# A nanobody against the helices and tail of a DUF3572 protein

The site on this DUF3572 domain-containing protein, from unclassified Alphaproteobacteria, posed a problem of mixed chemistry. Its helices offered leucines and other nonpolar side chains alongside aspartates and arginines, and its tail ended in a tryptophan. A nanobody had to cover the greasy surfaces while accommodating charges of both signs.

Target sequence: MILKNPIIPSDTAETIALRALAYVVGRDTALKQLIAQTGVAPSSLHERASDPALLAGVLDFLFSNETFLVDFCEIEGFSPDNLDHVRQALSGAPTDW

Starting nanobody: QVQLVESGGGLVQAGGSLRLSCTASGRNLGLFDVAWFRQAPGKERDRVSAIGSVGGSTWYHDSVKGRFTISRDNAKNTVYLQMNSLKPEDTAVYYCAARSLLDPDRSAEGAYWGQGTQVTVSS

A model of the two together, with the target as the first chain:
């Protein structure tokens, strides 16, 4: 198994964020917490998987919930610092509303 | 849903300071983009400042840059607007609004809004 630890390019960042979405959706406890903390409709997660704003929100959820963050990082072989870079590549400015 | 409550408004002399608070219940506000808006009588509602969710950034309207600072305290589920060097032109009702990045409706109409707090700056 090749451990990925280099600088994360933006297309790789989107792929990692999609894996984070899959992680959350695939675990009842994480999905329930996401819904409870944000109010998101589960159908929206499926329909908007390519939306950078949605993916950024999922990463923010992991950063706010250390148990899930640590578990996801262990499964994927990432450090939390690498996920921070992923989040920044997806960041939209809060000026669009 | 999420309920937002603003506080910290009041009457202050020009040059003074106030700190507004926007506290949420029901949801984790750290996962929301939050913006402060203000509306003076007879005027449209203007965006004053915004702060992104946990990994986001801040934004300020040019008229308040250098005088106002937005910040958050996730342990208290609260966003603050520190307002310094206040001017009579800052007199308005101030509203906080919150929108999750996960919400497909990205318009201001789709955000959750507080009821507002009055700020009055006298000469």
């Amino acid at each position: 198994m090749i451990l990925k630890n280099p600088i994360i390019p933006s297309d790789t960042a989107e792929t990692i964020a999609l894996r984070a979405l899959a992680y959350v959706v695939g675990r009842d406890t994480a999905l329930k917490q996401l819904i409870a903390q944000t109010g998101v409709a589960p159908s929206s997660l499926h329909e908007r998987a390519s939306d950078p704003a949605l993916l950024a929100g999922v990463l923010d959820f992991l950063f706010s919930n250390e148990t899930f963050l640590v578990d996801f990082c262990e499964i994927e072989g990432f450090s939390p610092d690498n996920l921070d870079h992923v989040r920044q590549a997806l960041s939209g400015a809060p000026t669009d509303w | 849903q999420v309920q937002l409550v603003e506080s910290g408004g009041g009457l202050v002399q020009a040059g003074g300071s106030l700190r507004l608070s926007c506290t949420a219940s029901g949801r984790n506000l750290g996962l929301f983009d939050v913006a402060w808006f203000r509306q003076a009588p007879g005027k449209e509602r203007d965006r004053v400042s915004a702060i992104g969710s946990v990994g986001g950034s801040t934004w300020y309207h040019d008229s308040v840059k250098g005088r106002f600072t937005i910040s958050r305290d996730n342990a208290k589920n609260t966003v603050y607007l520190q307002m310094n060097s206040l001017k009579p032109e800052d007199t308005a009702v101030y509203y906080c609004a919150a929108r999750s990045l996960l919400d497909p409706d990205r318009s201001a109409e789709g955000a959750y809004w507080g009821q507002g707090t009055q700020v009055t700056v006298s000469s």

All structures and changes in binding described here came from computation, and none was confirmed by measurement. Residues are numbered sequentially along each chain, without an antibody numbering scheme. Each candidate was compared with its parent, the best design up to that point, and all mutations were in the nanobody.

## CDR3 and the helical face

Engineered into the starting design, the D105S mutation was predicted to loosen binding. Neither aspartate nor serine at this CDR3 position held a steady contact with the target, but nearby binder L101 lost its backbone hydrogen bond to target R48. The effect may therefore have passed through the shape of the loop. The parent was kept.

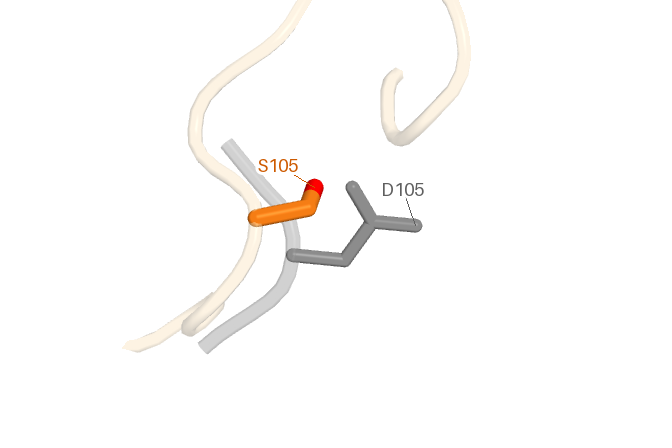
D105S, with no target residue close enough to draw; close-ups show the old side chain in gray, the new one in orange and target residues in blue. Here and below, any dashes link polar atoms that lie close in one sampled model; the text follows the consensus of the predictions, so the two can differ.

Under the R106S variant, the modelled interaction was strongly disfavoured. This CDR3 arginine had sat close to target R48, a like charge, yet with serine the nanobody could not be placed reliably. That contact did not explain the loss, and the arginine stayed.

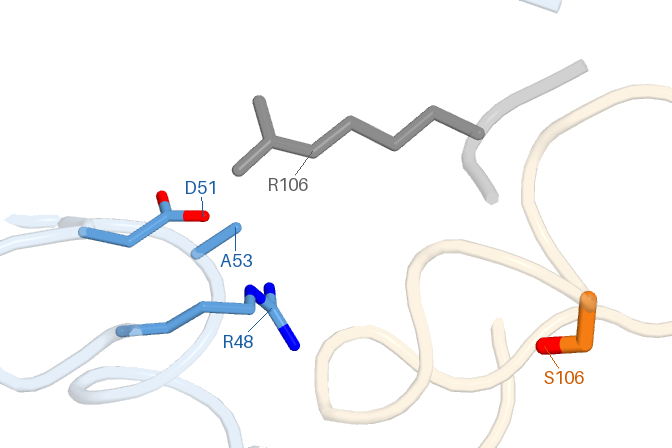
R106S laid onto the parent's pose, beside target R48, D51 and A53.

When the binder carried L102P, its predicted affinity fell sharply. In CDR3, L102 had nestled among target L34, T38, V40, L54 and G57, with its backbone hydrogen-bonded to target R48. The proline variant had no dependable binding mode, perhaps because the ring reached less far into this pocket and constrained the backbone. It was discarded.

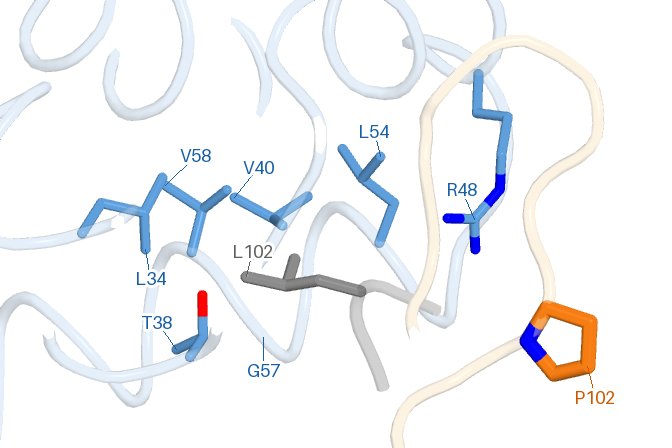
L102P laid onto the parent's pose, among target L34, T38, V40, R48 and L54.

The computed outcome of L102K was a large loss. No trustworthy complex emerged. Lysine had the length to enter the same largely nonpolar pocket, but burying its charge there would probably have been costly. Leucine remained.

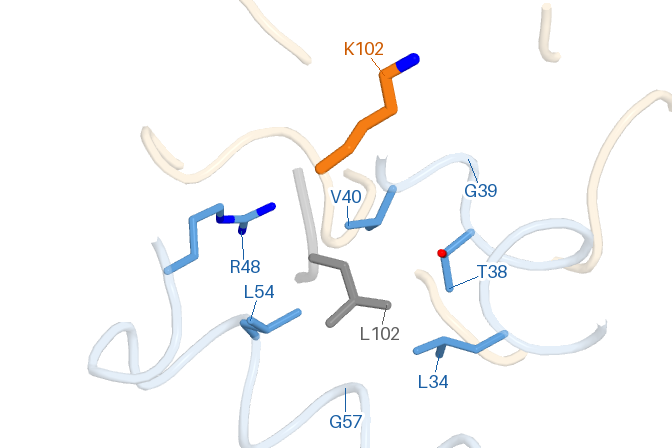
L102K with target L34, T38, V40, R48 and L54.

## CDR1 and CDR2 alongside CDR3

L31Y, when placed in the parent, shifted predicted binding steeply downward. This CDR1 leucine had fitted against target Q37, T38, D60 and F61, whereas the tyrosine variant's position on the target was uncertain. The space may have been too tight for a hydroxyl-bearing ring, and the mutation was dropped.

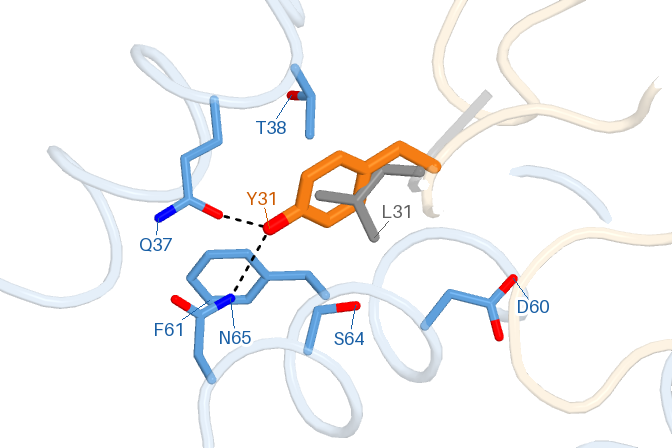
L31Y beside target Q37, T38, D60 and F61.

Introduced together, G55K and L101H were predicted to tighten binding. In CDR2, the glycine's backbone hydrogen bond to target Q88 gave way to a salt bridge from lysine to target D84. In CDR3, leucine had lain against target A53, A56 and G57 and bonded to target R48 through its backbone; histidine only grazed that area. The new charge pair was a plausible source of the gain, though this candidate could not separate the mutations. Both entered the new parent.

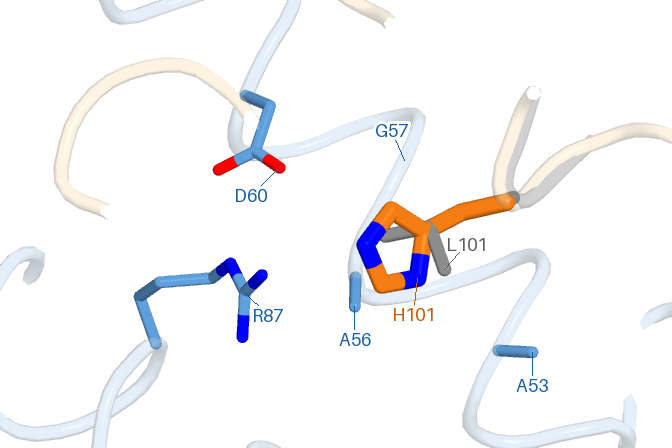
L101H near target A53, A56, G57, D60 and R87.

With K55F, the modelled interaction was disfavoured. Phenylalanine rested against target F63, D84 and R87 but could not form the salt bridge to D84. Charge pairing appeared to be worth more here than added nonpolar surface, so lysine stayed.

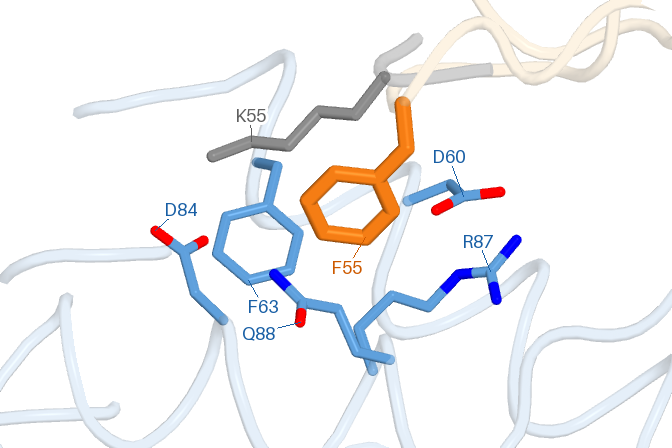
K55F beside target F63, D84 and R87.

## The target's tail and helical rim

When the binder carried D33E and R99Y, its expected affinity fell. In CDR1, D33 had only brushed target W97, while glutamate leaned on it and hydrogen-bonded to both it and target T95. In CDR3, tyrosine lay against target W97 as arginine had. The contacts did not account for the loss, although the pair did make the binder more negative near target D96. Neither was kept.

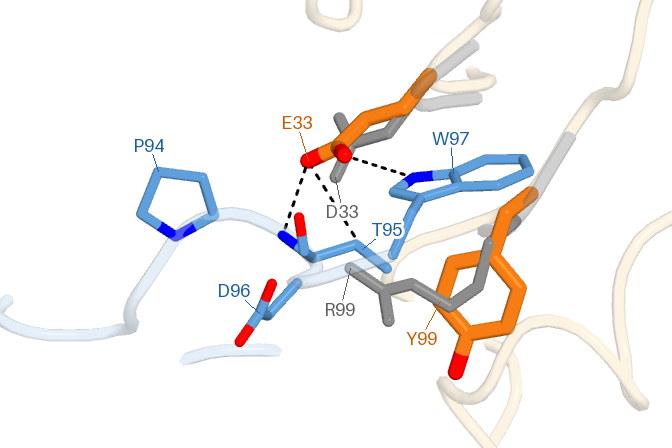
D33E and R99Y beside target P94, T95, D96 and W97.

The computed outcome of F32I with V54S was a severe loss. In the parent, F32 of CDR1 had met target T38 and V54 of CDR2 had met target D60. With a smaller side chain at each position, no reliable arrangement was found. Either change could have loosened the fit, and both were dropped.

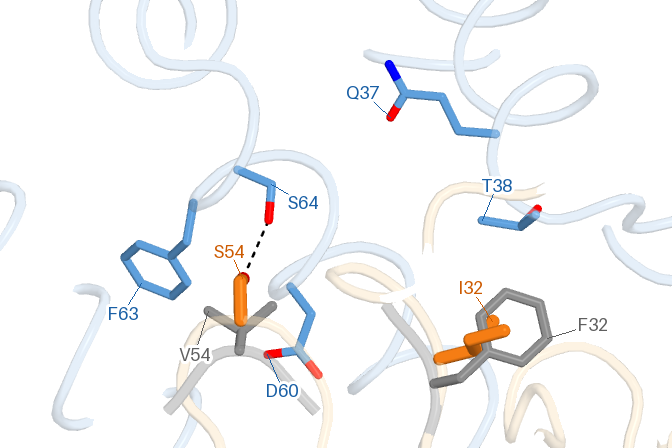
F32I and V54S near target Q37, T38, D60 and F63.

N28L and P104Y, when placed in the parent, shifted predicted binding unfavourably. In CDR1, leucine preserved the backbone hydrogen bond and close contact with target Q37 but lost the asparagine's additional hydrogen bond to it. In CDR3, tyrosine sat against target R48 as proline had. The missing bond or a less rigid loop could have been responsible. The parent was unchanged.

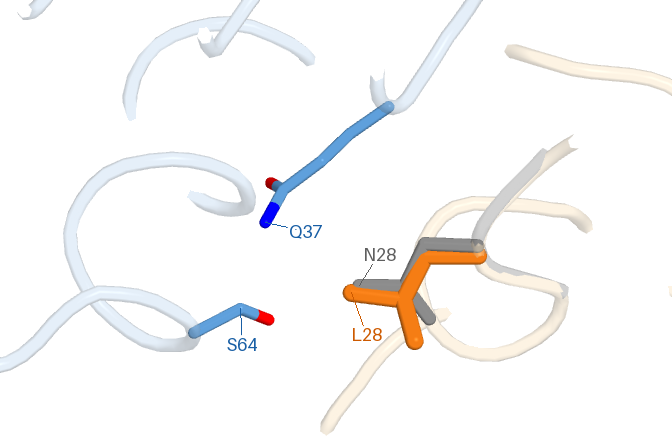
N28L beside target Q37 and S64.

## The pocket and its surroundings

Engineered into the parent, L102F and D105S were predicted to tighten binding. Phenylalanine kept the leucine's pocket contacts and backbone bond to target R48, and also reached target L45 and V58. Position 105 still had no steady partner. Elsewhere, binder H101 gained a hydrogen bond to the backbone of target A53, binder R99 a salt bridge to target D96, and binder A50 a contact with target P94. Since D105S alone had been unfavourable in the starting design, a better-filled pocket was the likelier explanation, though L102F was not tried alone. Both were carried forward.

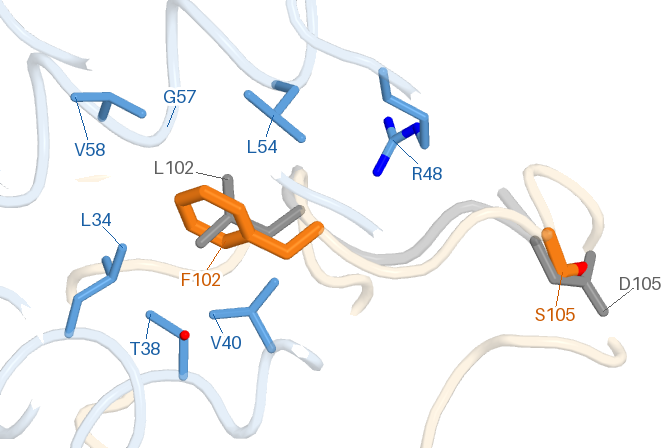
L102F and D105S, with target L34, T38, V40, L54 and V58.

Under the H101L variant, the modelled interaction was strongly disfavoured. The restored leucine kept the backbone bond to target R48 and lay against target A53, A56 and G57, but it could not supply the histidine's hydrogen bond to the A53 backbone. In this parent, a polar ring evidently suited the position better than a greasy chain. Histidine was retained.

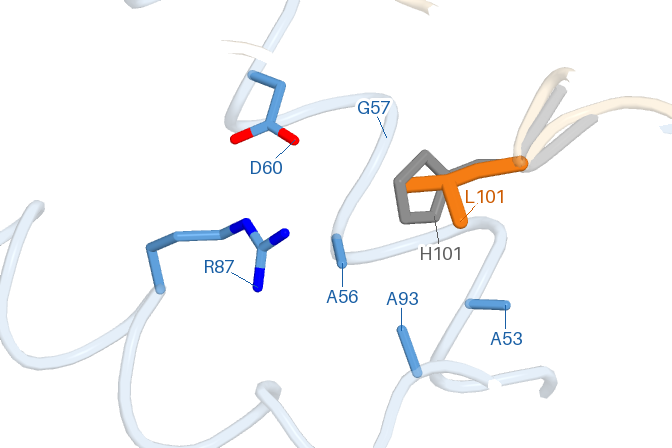
H101L near target A53, A56, G57 and D60.

When the binder carried A50L and F102N, its predicted affinity dropped steeply. A50 in CDR2 had touched target P94, and F102 had filled the pocket; the variant could not be positioned with any certainty. A small amide was probably a poor match for that nonpolar lining, though leucine may also have crowded the tail. Both were discarded.

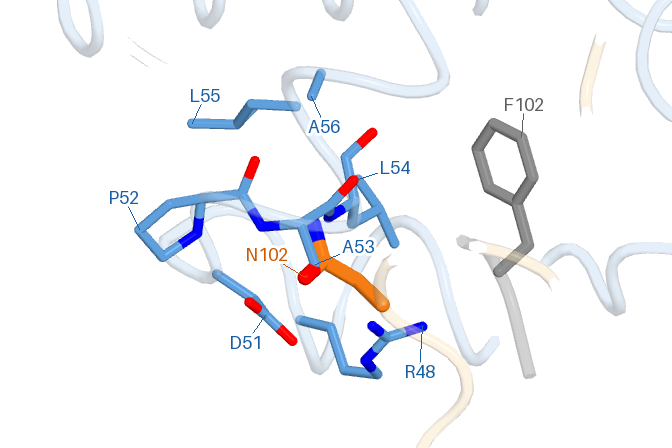
F102N laid onto the parent's pose, with target R48, D51, A53 and L54.

The computed outcome of G26N was an improvement. Glycine and asparagine alike only skimmed target A36 from this CDR1 position, and binder A50 lost its contact with target P94. The contacts offered no explanation for the gain. This candidate became the parent.

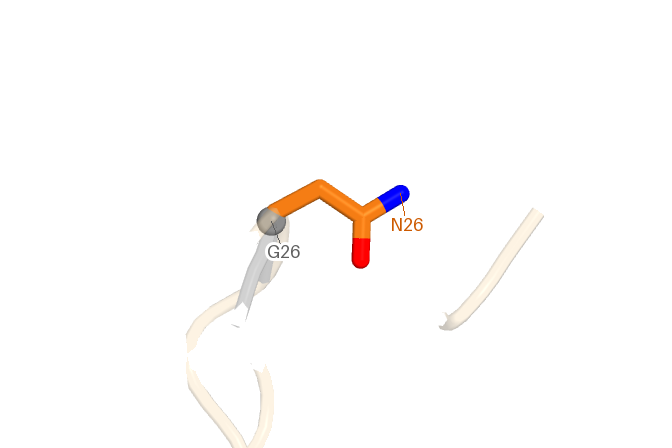
G26N, with no target residue near enough to be drawn.

F102L and D103G, when placed in the parent, shifted predicted binding downward. Leucine no longer reached target L45 and V58, and binder H101 lost its bond to the backbone of target A53. Next door in CDR3, glycine made a backbone hydrogen bond to target R48, which the aspartate had only brushed. The result was consistent with a preference for the larger pocket residue, although glycine could also have slackened the loop. Neither was adopted.

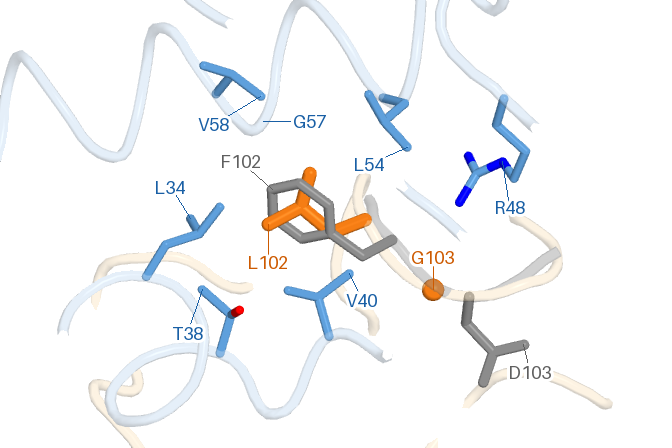
F102L and D103G among target L34, V40, R48, L54 and V58.

## Contacts across the three loops

Introduced together, R27F and S53K were predicted to loosen binding greatly. In CDR1, phenylalanine still covered target Q37, T38 and G39 but lacked the arginine's hydrogen bond to the backbone of target A36. In CDR2, lysine replaced the serine's hydrogen bond to target D60 with a salt bridge, while bringing its charge close to target R87. Binder H101 also lost its hold on target A53 and G57. Repulsion and lost bonds may have outweighed the new charge pair, and the parent stood.

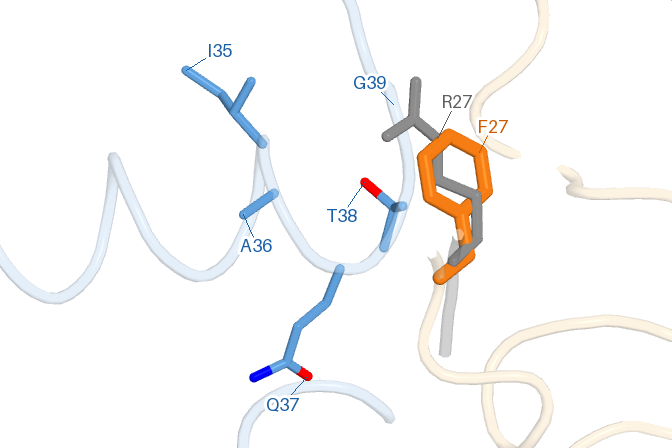
R27F beside target A36, Q37, T38 and G39.

With R99M and F102S, the modelled interaction was heavily disfavoured. R99 had lain against target W97 and F102 had occupied the pocket, but the variant gave no credible complex. Serine would have left the pocket mostly empty, a likely cause that could not be separated from the loss of the arginine. Both were dropped.

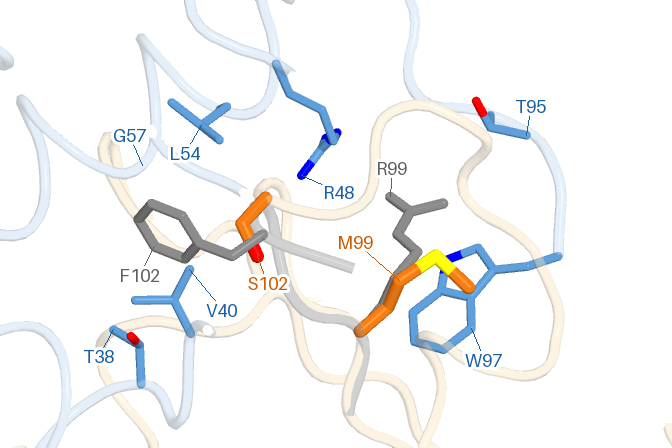
R99M and F102S laid onto the parent's pose, with target V40, R48, L54 and W97.

When the binder carried S107R and A111P in CDR3, its expected affinity fell. Serine had grazed target W97, whereas arginine found no steady partner. Proline touched target W97 as alanine had. These small differences did little to explain the loss, though proline may have strained the loop's base. The pair was not kept.

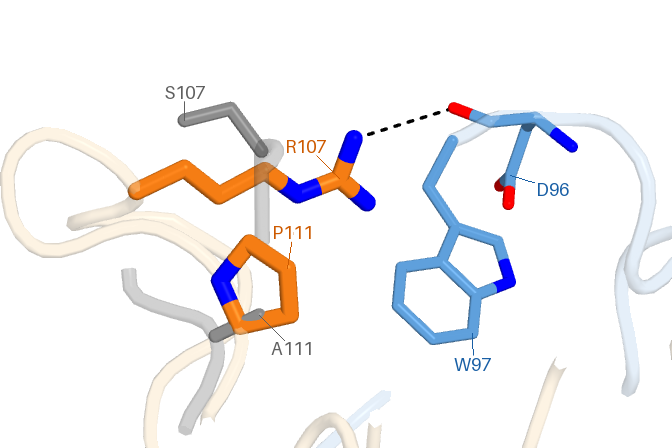
S107R and A111P near target D96 and W97.

The computed outcome of F32V with V34M, both in CDR1, was a large loss. Valine gave up the phenylalanine's contact with target T38, and methionine at 34 remained at the fringe of target W97. Binder R27 moved its hydrogen bond from the backbone of target A36 to that of T38 and lost contact with target Q37 and G39. The aromatic ring may have been bracing CDR1, although it was never changed alone. The parent was retained.

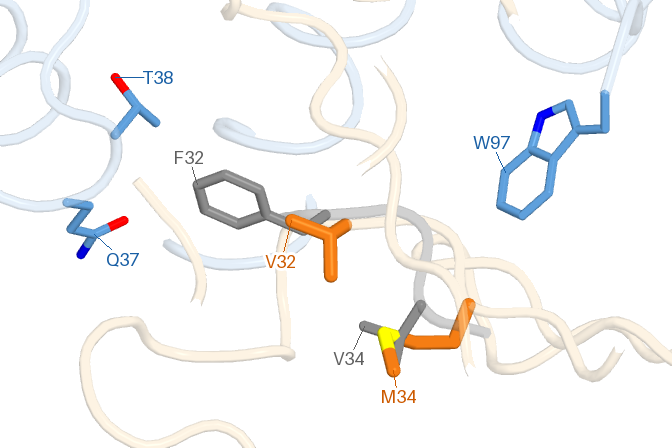
F32V and V34M with target Q37, T38 and W97.

## The assembled interface

The best design carried G26N, G55K, L101H, L102F and D105S. It was predicted to bind far better than the starting nanobody, and its interface was modelled with confidence.

Final nanobody: QVQLVESGGGLVQAGGSLRLSCTASNRNLGLFDVAWFRQAPGKERDRVSAIGSVKGSTWYHDSVKGRFTISRDNAKNTVYLQMNSLKPEDTAVYYCAARSHFDPSRSAEGAYWGQGTQVTVSS

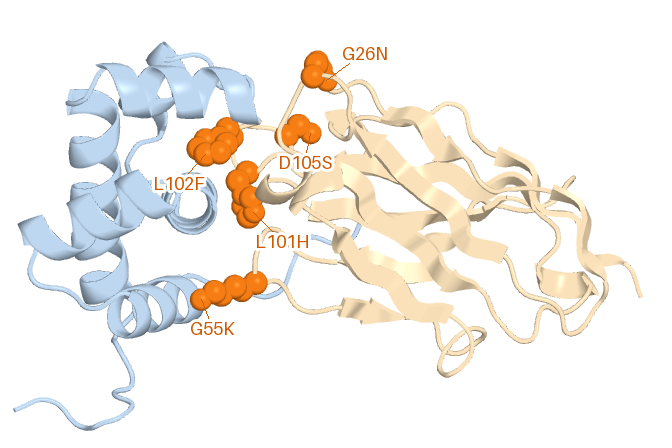
The whole final complex, with the target in pale blue, the binder in pale orange and side chains that differ from the start as orange spheres.

The predictions favoured a large nonpolar side chain at binder position 102, in the pocket lined by target L34, T38, V40, L45, L54, G57 and V58. Phenylalanine filled it best and leucine was tolerated, while every candidate with proline or a polar or charged residue there fared much worse.

Around the pocket, they favoured specific polar partners: binder H101 for the backbone of target A53, and binder K55 for target D84. Hydrophobic replacements at either position lowered predicted binding. Binder R106 also appeared important, and in the final model it paired with target D51 despite lying near target R48.

In CDR1, the preferred designs kept R27 and N28 hydrogen-bonded to target A36 and Q37, with leucine at 31 and phenylalanine at 32 against target T38. Binder S53 and V54 met target D60, while binder A35, F37, A97, R99 and A111 surrounded target W97. Many of these were changed only in pairs or not at all, so their individual weight remained uncertain. The predictions argued against tyrosine at 31 and, more tentatively, against shrinking 32 or placing lysine at 53, where a salt bridge came with a like charge nearby.